The target is ThiS, a small bacterial sulfur-carrier protein of thiamine biosynthesis. Its site combines strand residues with neighbouring loops, including the glycine-rich tail, and the binder is an antibody Fv. No experiment lies behind what follows: structures and binding outcomes alike are computed predictions.

Target sequence: MQNAIKIHVNGEARTCRSGATVSDLLTELDIKTERVAVELNLEILDRAALGQRQIKDGDRVEIMSFIGGGSF

Starting design: VH: EVQLQQSGPELVKPGASVKISCKASGYTFKYHETHWVKQSHGKSLEWVGYTYLFLGLRGYNQKFKSKATLTLDNSSRTAYMELRSLTSEDSAVYYCVRLGSRWPLDGRFYWGQGTTLTVSS VL: DIKMTQSPSSMYASLGERVTITCKASQGIGDYLSWFQQKPGKSPKTLIYRTSNLADGVPSRFSGSGSGQDYSLTISSLEYEDMGIYYCLQSDDIPLTFGAGTKLELK

Numbering runs sequentially along each chain and follows no antibody scheme. Binder residues are marked heavy or light, and all others belong to the target.

At the start, heavy CDR-H3 forms backbone hydrogen bonds with target Asn10, Ile63 and Ser65. Heavy Tyr31 and Phe54 cover Met64, while heavy Leu99 and light Leu96 meet Ile67. Salt bridges join heavy Lys30 to Glu39, heavy Arg102 to Glu62, and light Asp92 to Arg35. Each variant is built on the running best and compared with it.

With heavy Tyr50→Glu + heavy Leu57→Gln + light Leu96→Phe, the binder is predicted to hold the target far less firmly. Neither heavy residue had a steady contact, whereas light Leu96, in CDR-L3, lay against Ile67. The variant has no reliable pose, so crowding by the new ring is only a possibility. The starting design is kept.

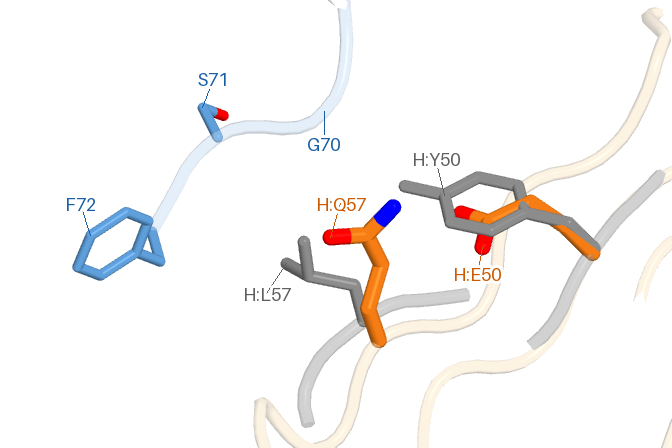
Heavy Leu57→Gln and Tyr50→Glu, overlaid on the earlier design's pose near target Gly70, Ser71 and Phe72, with old side chains gray, new ones orange and target residues blue. In every panel, a dashed line is a polar contact in that particular model; some don't hold up in repeat predictions, and the text doesn't count them.

Once heavy Asp106→Arg is made, the modelled interaction is undermined. This CDR-H3 aspartate touched Ser65 and hydrogen-bonded to it. No dependable pose emerges with arginine, which suggests that a long, positive side chain fits poorly here. Aspartate stays.

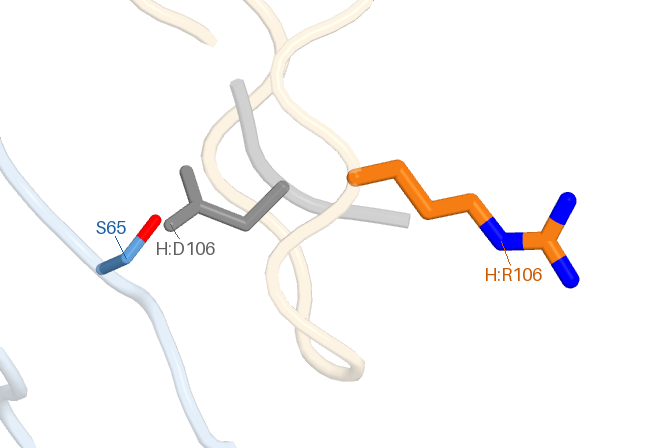
Heavy Asp106→Arg beside target Ser65.

For heavy Tyr50→Phe + light Asp93→Glu, binding is expected to decrease. Heavy position 50 has no steady contact with either ring, and light position 93 gives up a glancing one with Gly68. Heavy Phe54 gains contact with Ala37, but the bond from heavy Asp106 to Ser65 disappears, so the cost may be indirect. The pair is dropped.

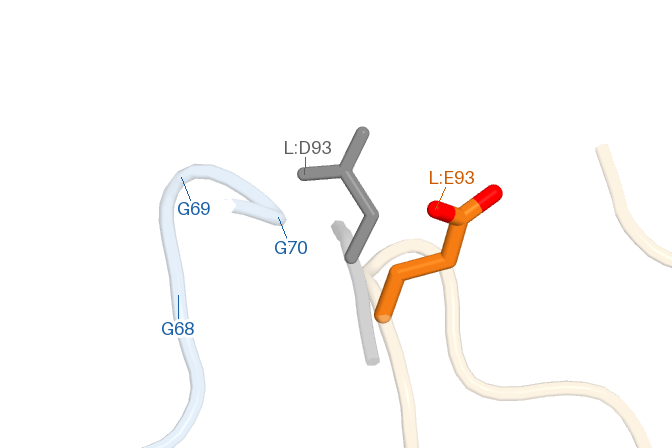
Light Asp93→Glu near target Gly68, Gly69 and Gly70.

The combination heavy Tyr52→Gln + heavy Arg102→Asn + light Tyr32→Trp weakens predicted affinity. Heavy Asn102 is short and neutral, and loses the arginine's salt bridge to Glu62 and hydrogen bond to the Asn10 backbone. Heavy Gln52 withdraws from a marginal contact, and light Trp32 only grazes Arg35, against which tyrosine rested. New contacts elsewhere with Phe66 and Ile67 apparently fail to compensate, and the starting design stands.

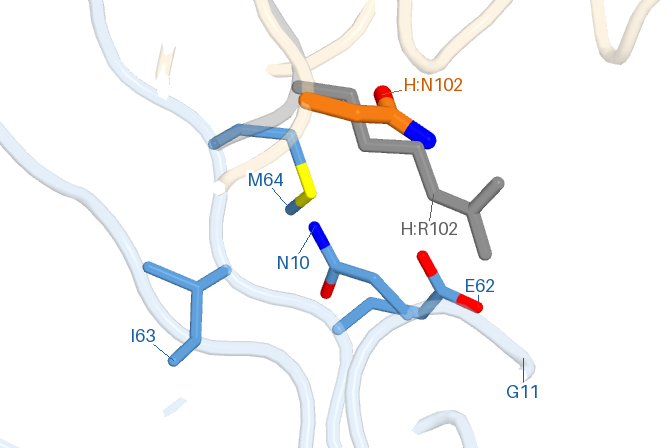
Heavy Arg102→Asn among target Asn10, Gly11, Glu62, Ile63 and Met64.

Introduced into the binder, heavy Tyr31→Arg + Phe54→Leu + Leu99→Phe compromises the computed affinity. Heavy Tyr31 hydrogen-bonded to Glu39 and lay over Glu62 and Met64, heavy Phe54 covered Glu39, Ile44 and Met64, and heavy Leu99 met Ile67. Without a credible new pose, the loss cannot be assigned to any one substitution. None is retained.

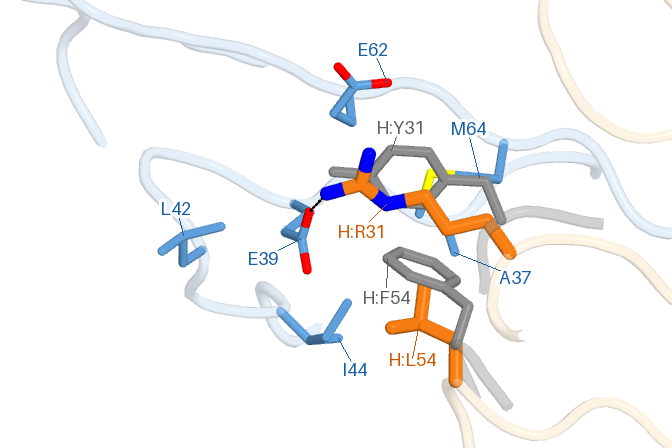
Heavy Tyr31→Arg and Phe54→Leu near target Glu39, Ile44, Glu62 and Met64.

Consider heavy Asp106→Phe. Relative to the running best, predicted affinity is raised. The ring gives up the hydrogen bond to Ser65 but lies against Val36, Met64 and Ser65, and heavy Trp103 now reaches Val9. Since phenylalanine outperforms aspartate, and arginine does not, this partly nonpolar surface seems to prefer an uncharged cover. The variant becomes the running best.

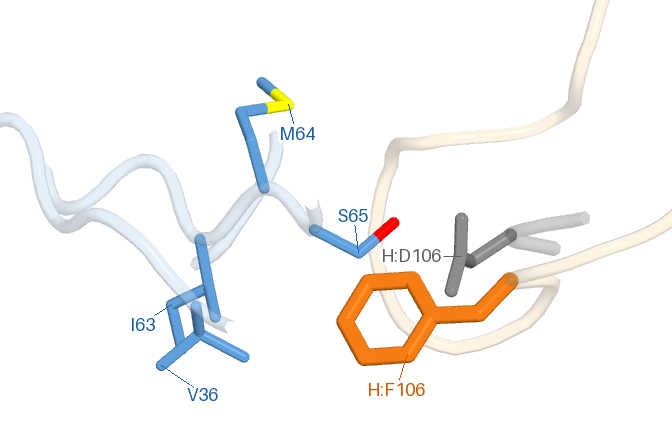
Heavy Asp106→Phe with target Val36, Ile63, Met64 and Ser65.

With heavy Glu33→Ala + Ser101→Asn + Trp103→Tyr, the binder is expected to hold the target less firmly. Heavy Ala33 still touches Ile67, and heavy Asn101 adds a hydrogen bond to Ser65. Heavy Tyr103 keeps its backbone bonds but no longer reaches Val9, while light Asp92 loses a backbone bond to Arg35. These changes do not single out a cause, and the variant is set aside.

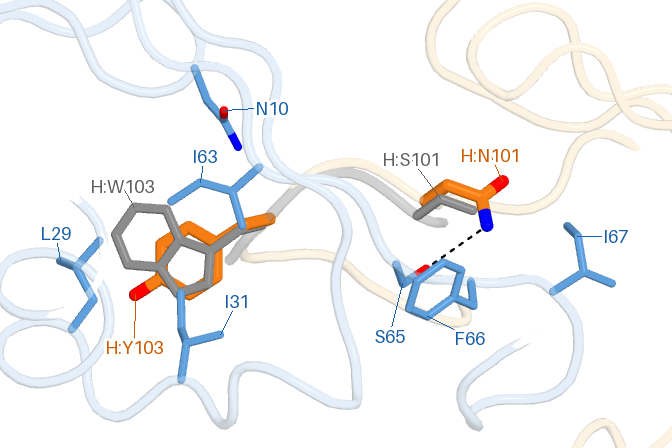
Heavy Trp103→Tyr and Ser101→Asn near target Asn10, Leu29, Ile31, Ile63 and Ser65.

Once heavy Phe54→Leu + heavy Leu99→Lys + light Asp92→Pro is made, the predicted interaction is severely undermined, and no trustworthy pose remains. Lysine would bring a charge beside nonpolar Ile67. Proline lacks both the charge and the backbone NH of light Asp92, which engaged Arg35. Either could matter, as could removing the heavy Phe54 ring from Met64. The running best is unchanged.

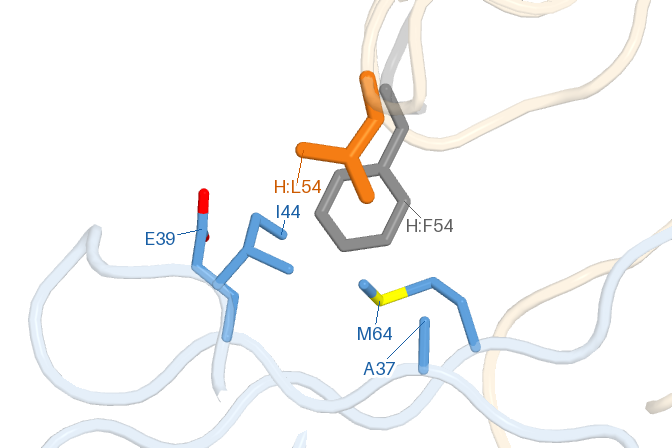
Heavy Phe54→Leu near target Ala37, Glu39, Ile44 and Met64.

For heavy Tyr31→Asp + Leu55→Ile + Phe106→Arg, binding is expected to fall sharply. The pose is again uncertain, but aspartate would face acidic Glu39 and Glu62, and arginine at heavy position 106 was already unfavorable alone. Isoleucine also reshapes the CDR-H2 side chain that met Ala37, Phe66 and Phe72. All are discarded.

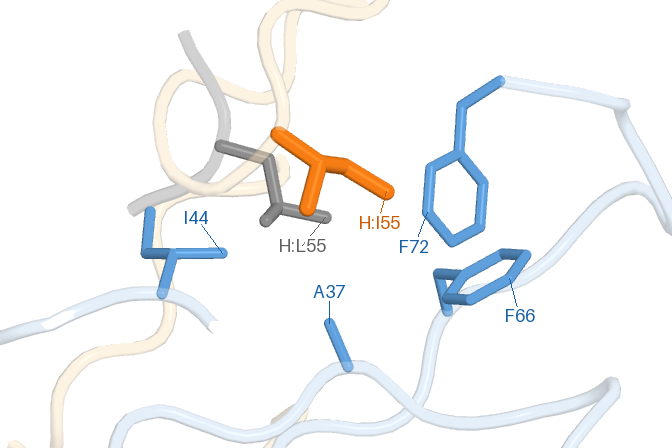
Heavy Leu55→Ile near target Ala37, Ile44, Phe66 and Phe72.

The combination heavy Ser101→Asn + heavy Trp103→Val + light Ser91→His improves predicted affinity. Heavy Val103 gives up Val9 and Leu29 but keeps Ile31, Ile63 and both backbone hydrogen bonds, so a large ring appears dispensable. Heavy Asn101 adds contact with Met64, and light His91 settles against Ile67, which serine scarcely reached. Heavy Phe106 trades Val36 and Met64 for Phe66. Asparagine also appeared in a weaker variant, so the credit belongs to the set, which is carried forward.

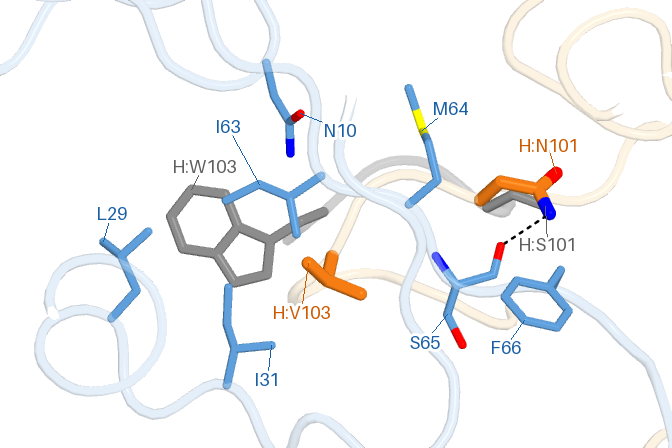
Heavy Trp103→Val and Ser101→Asn near target Asn10, Ile31, Ile63, Met64 and Ser65.

Introduced together, heavy Lys30→Arg + Leu99→Asn + Arg102→Tyr leaves the computed affinity roughly conserved. Heavy Arg30 forms a salt bridge with Glu39, which lysine only brushed in the running best. Heavy Tyr102 replaces the salt bridge to Glu62 with a hydrogen bond and ring contact. Heavy Asn99 and light His91, however, lose Ile67. Gains and losses may cancel, and the variant is not adopted.

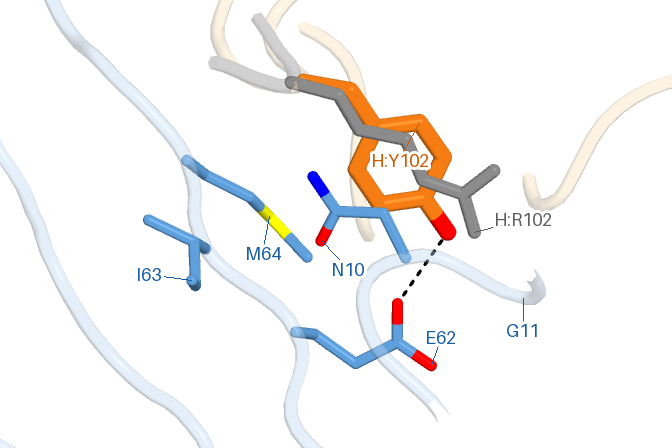
Heavy Arg102→Tyr among target Asn10, Gly11, Glu62, Ile63 and Met64.

Consider heavy Glu33→Ile. Predicted affinity is greatly lowered. This CDR-H1 glutamate hydrogen-bonded to the Ile67 backbone, whereas isoleucine can only rest against the residue. Heavy Leu99 and light His91 also lose Ile67, and heavy Phe106 loses Phe66, although heavy Tyr50 and Tyr52 gain contacts. The branched, nonpolar side chain probably disturbs how this whole target loop is seated. Glutamate stays.

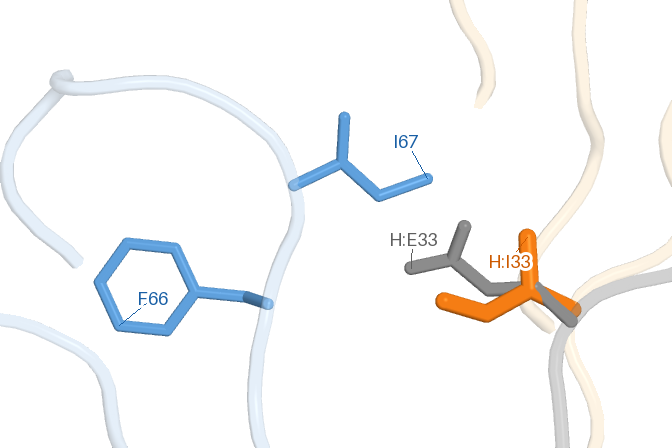
Heavy Glu33→Ile beside target Phe66 and Ile67.

With heavy Arg102→Tyr + Pro104→Lys, the binder is predicted to hold the target about as firmly. Heavy Lys104 reaches Ile31 and hydrogen-bonds to the Leu29 backbone, where proline had no steady contact. Heavy Tyr102 touches Asn10 and Met64 but makes no bond to Glu62, and heavy Val103 loses its backbone bond to Asn10. The exchange looks even, and the running best stands.

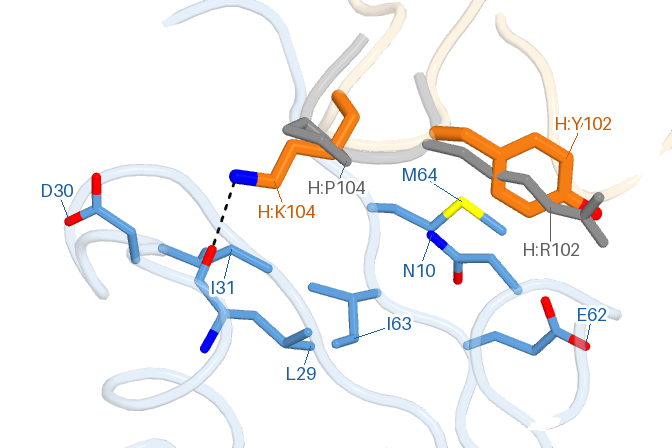
Heavy Arg102→Tyr and Pro104→Lys near target Asn10, Leu29, Ile31, Glu62 and Met64.

Once heavy Phe54→Val + heavy Arg102→Tyr + light Ile29→Val is made, the modelled interaction is strengthened. Heavy Val54 keeps only Met64, while its neighbour heavy Leu55 takes over Ile44. Heavy Tyr102 lies across Asn10, Glu62 and Met64 and hydrogen-bonds to Glu62. Light position 29 has no steady contact before or after. Since the tyrosine also appeared in variants with level outcomes, it cannot be credited alone. This variant becomes the running best.

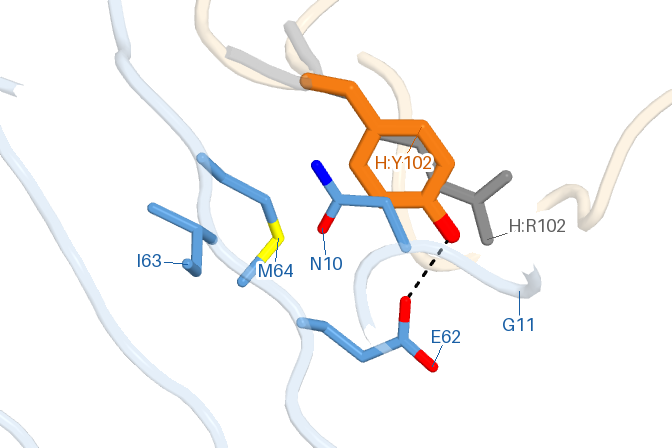
Heavy Arg102→Tyr with target Asn10, Gly11, Glu62, Ile63 and Met64.

For heavy Tyr52→Trp + light Ala55→Lys, binding is expected to increase. The larger CDR-H2 ring keeps Phe66 and extends to Met64, which heavy Asn101 also regains. Light position 55 makes no steady contact either way, so broader nonpolar cover is a plausible, though not isolated, explanation. Heavy Glu33 loses its hydrogen bond to Ile67, suggesting that this bond alone does not explain the cost of isoleucine there. Both substitutions are kept.

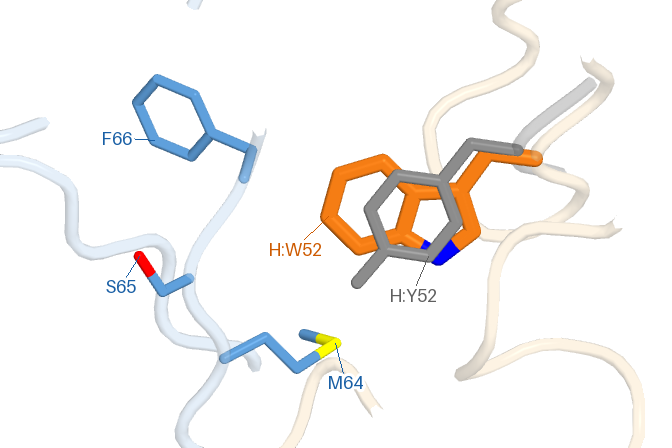
Heavy Tyr52→Trp beside target Met64, Ser65 and Phe66.

The pair heavy Tyr102→Arg + light His91→Tyr weakens predicted affinity. Arginine restores the salt bridge to Glu62 but gives up the ring's close contact with Glu62 and Met64. Light Tyr91 meets Ile67 as histidine did. Lost cover of Met64 may be responsible, although an effect of the light substitution cannot be excluded. The pair is dropped.

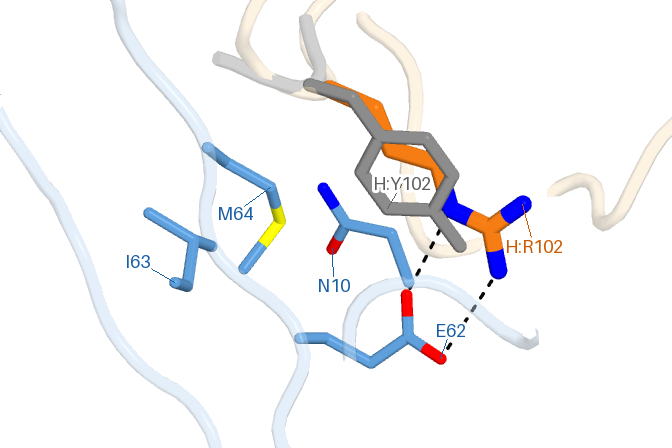
Heavy Tyr102→Arg among target Asn10, Glu62, Ile63 and Met64.

The best design overall is therefore the one completed by heavy Tyr52→Trp + light Ala55→Lys. It also carries heavy Val54, Asn101, Tyr102, Val103 and Phe106, and light Val29 and His91. It is predicted to bind far better than the start, with a confidently modelled interface.

Final design: VH: EVQLQQSGPELVKPGASVKISCKASGYTFKYHETHWVKQSHGKSLEWVGYTWLVLGLRGYNQKFKSKATLTLDNSSRTAYMELRSLTSEDSAVYYCVRLGNYVPLFGRFYWGQGTTLTVSS VL: DIKMTQSPSSMYASLGERVTITCKASQGVGDYLSWFQQKPGKSPKTLIYRTSNLKDGVPSRFSGSGSGQDYSLTISSLEYEDMGIYYCLQHDDIPLTFGAGTKLELK

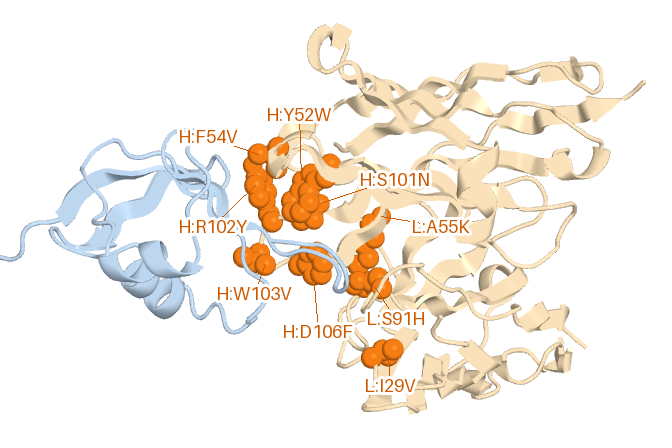
The whole final complex, with the target pale blue, the binder pale orange and side chains that differ from the start as orange spheres.

The predictions favor a binder that pairs its backbone with target Asn10, Ile63 and Ser65 through heavy positions 101 and 103, where valine suffices at the latter. They favor uncharged, largely aromatic cover over Met64 and Phe66, supplied by heavy Tyr31, Trp52, Val54, Tyr102 and Phe106. Ile67 is best left cradled by heavy Leu99 and light His91 and Leu96, with heavy Glu33 nearby. Around this core, the favored partners are a base at heavy position 30 for Glu39, an acid at light position 92 for Arg35, and a hydrogen-bonding ring at heavy position 102 for Glu62.

The clearest things to avoid, each tested alone, are arginine at heavy position 106 and isoleucine at heavy position 33. Less certainly, the predictions disfavor charge at heavy positions 31 and 99, and proline at light position 92.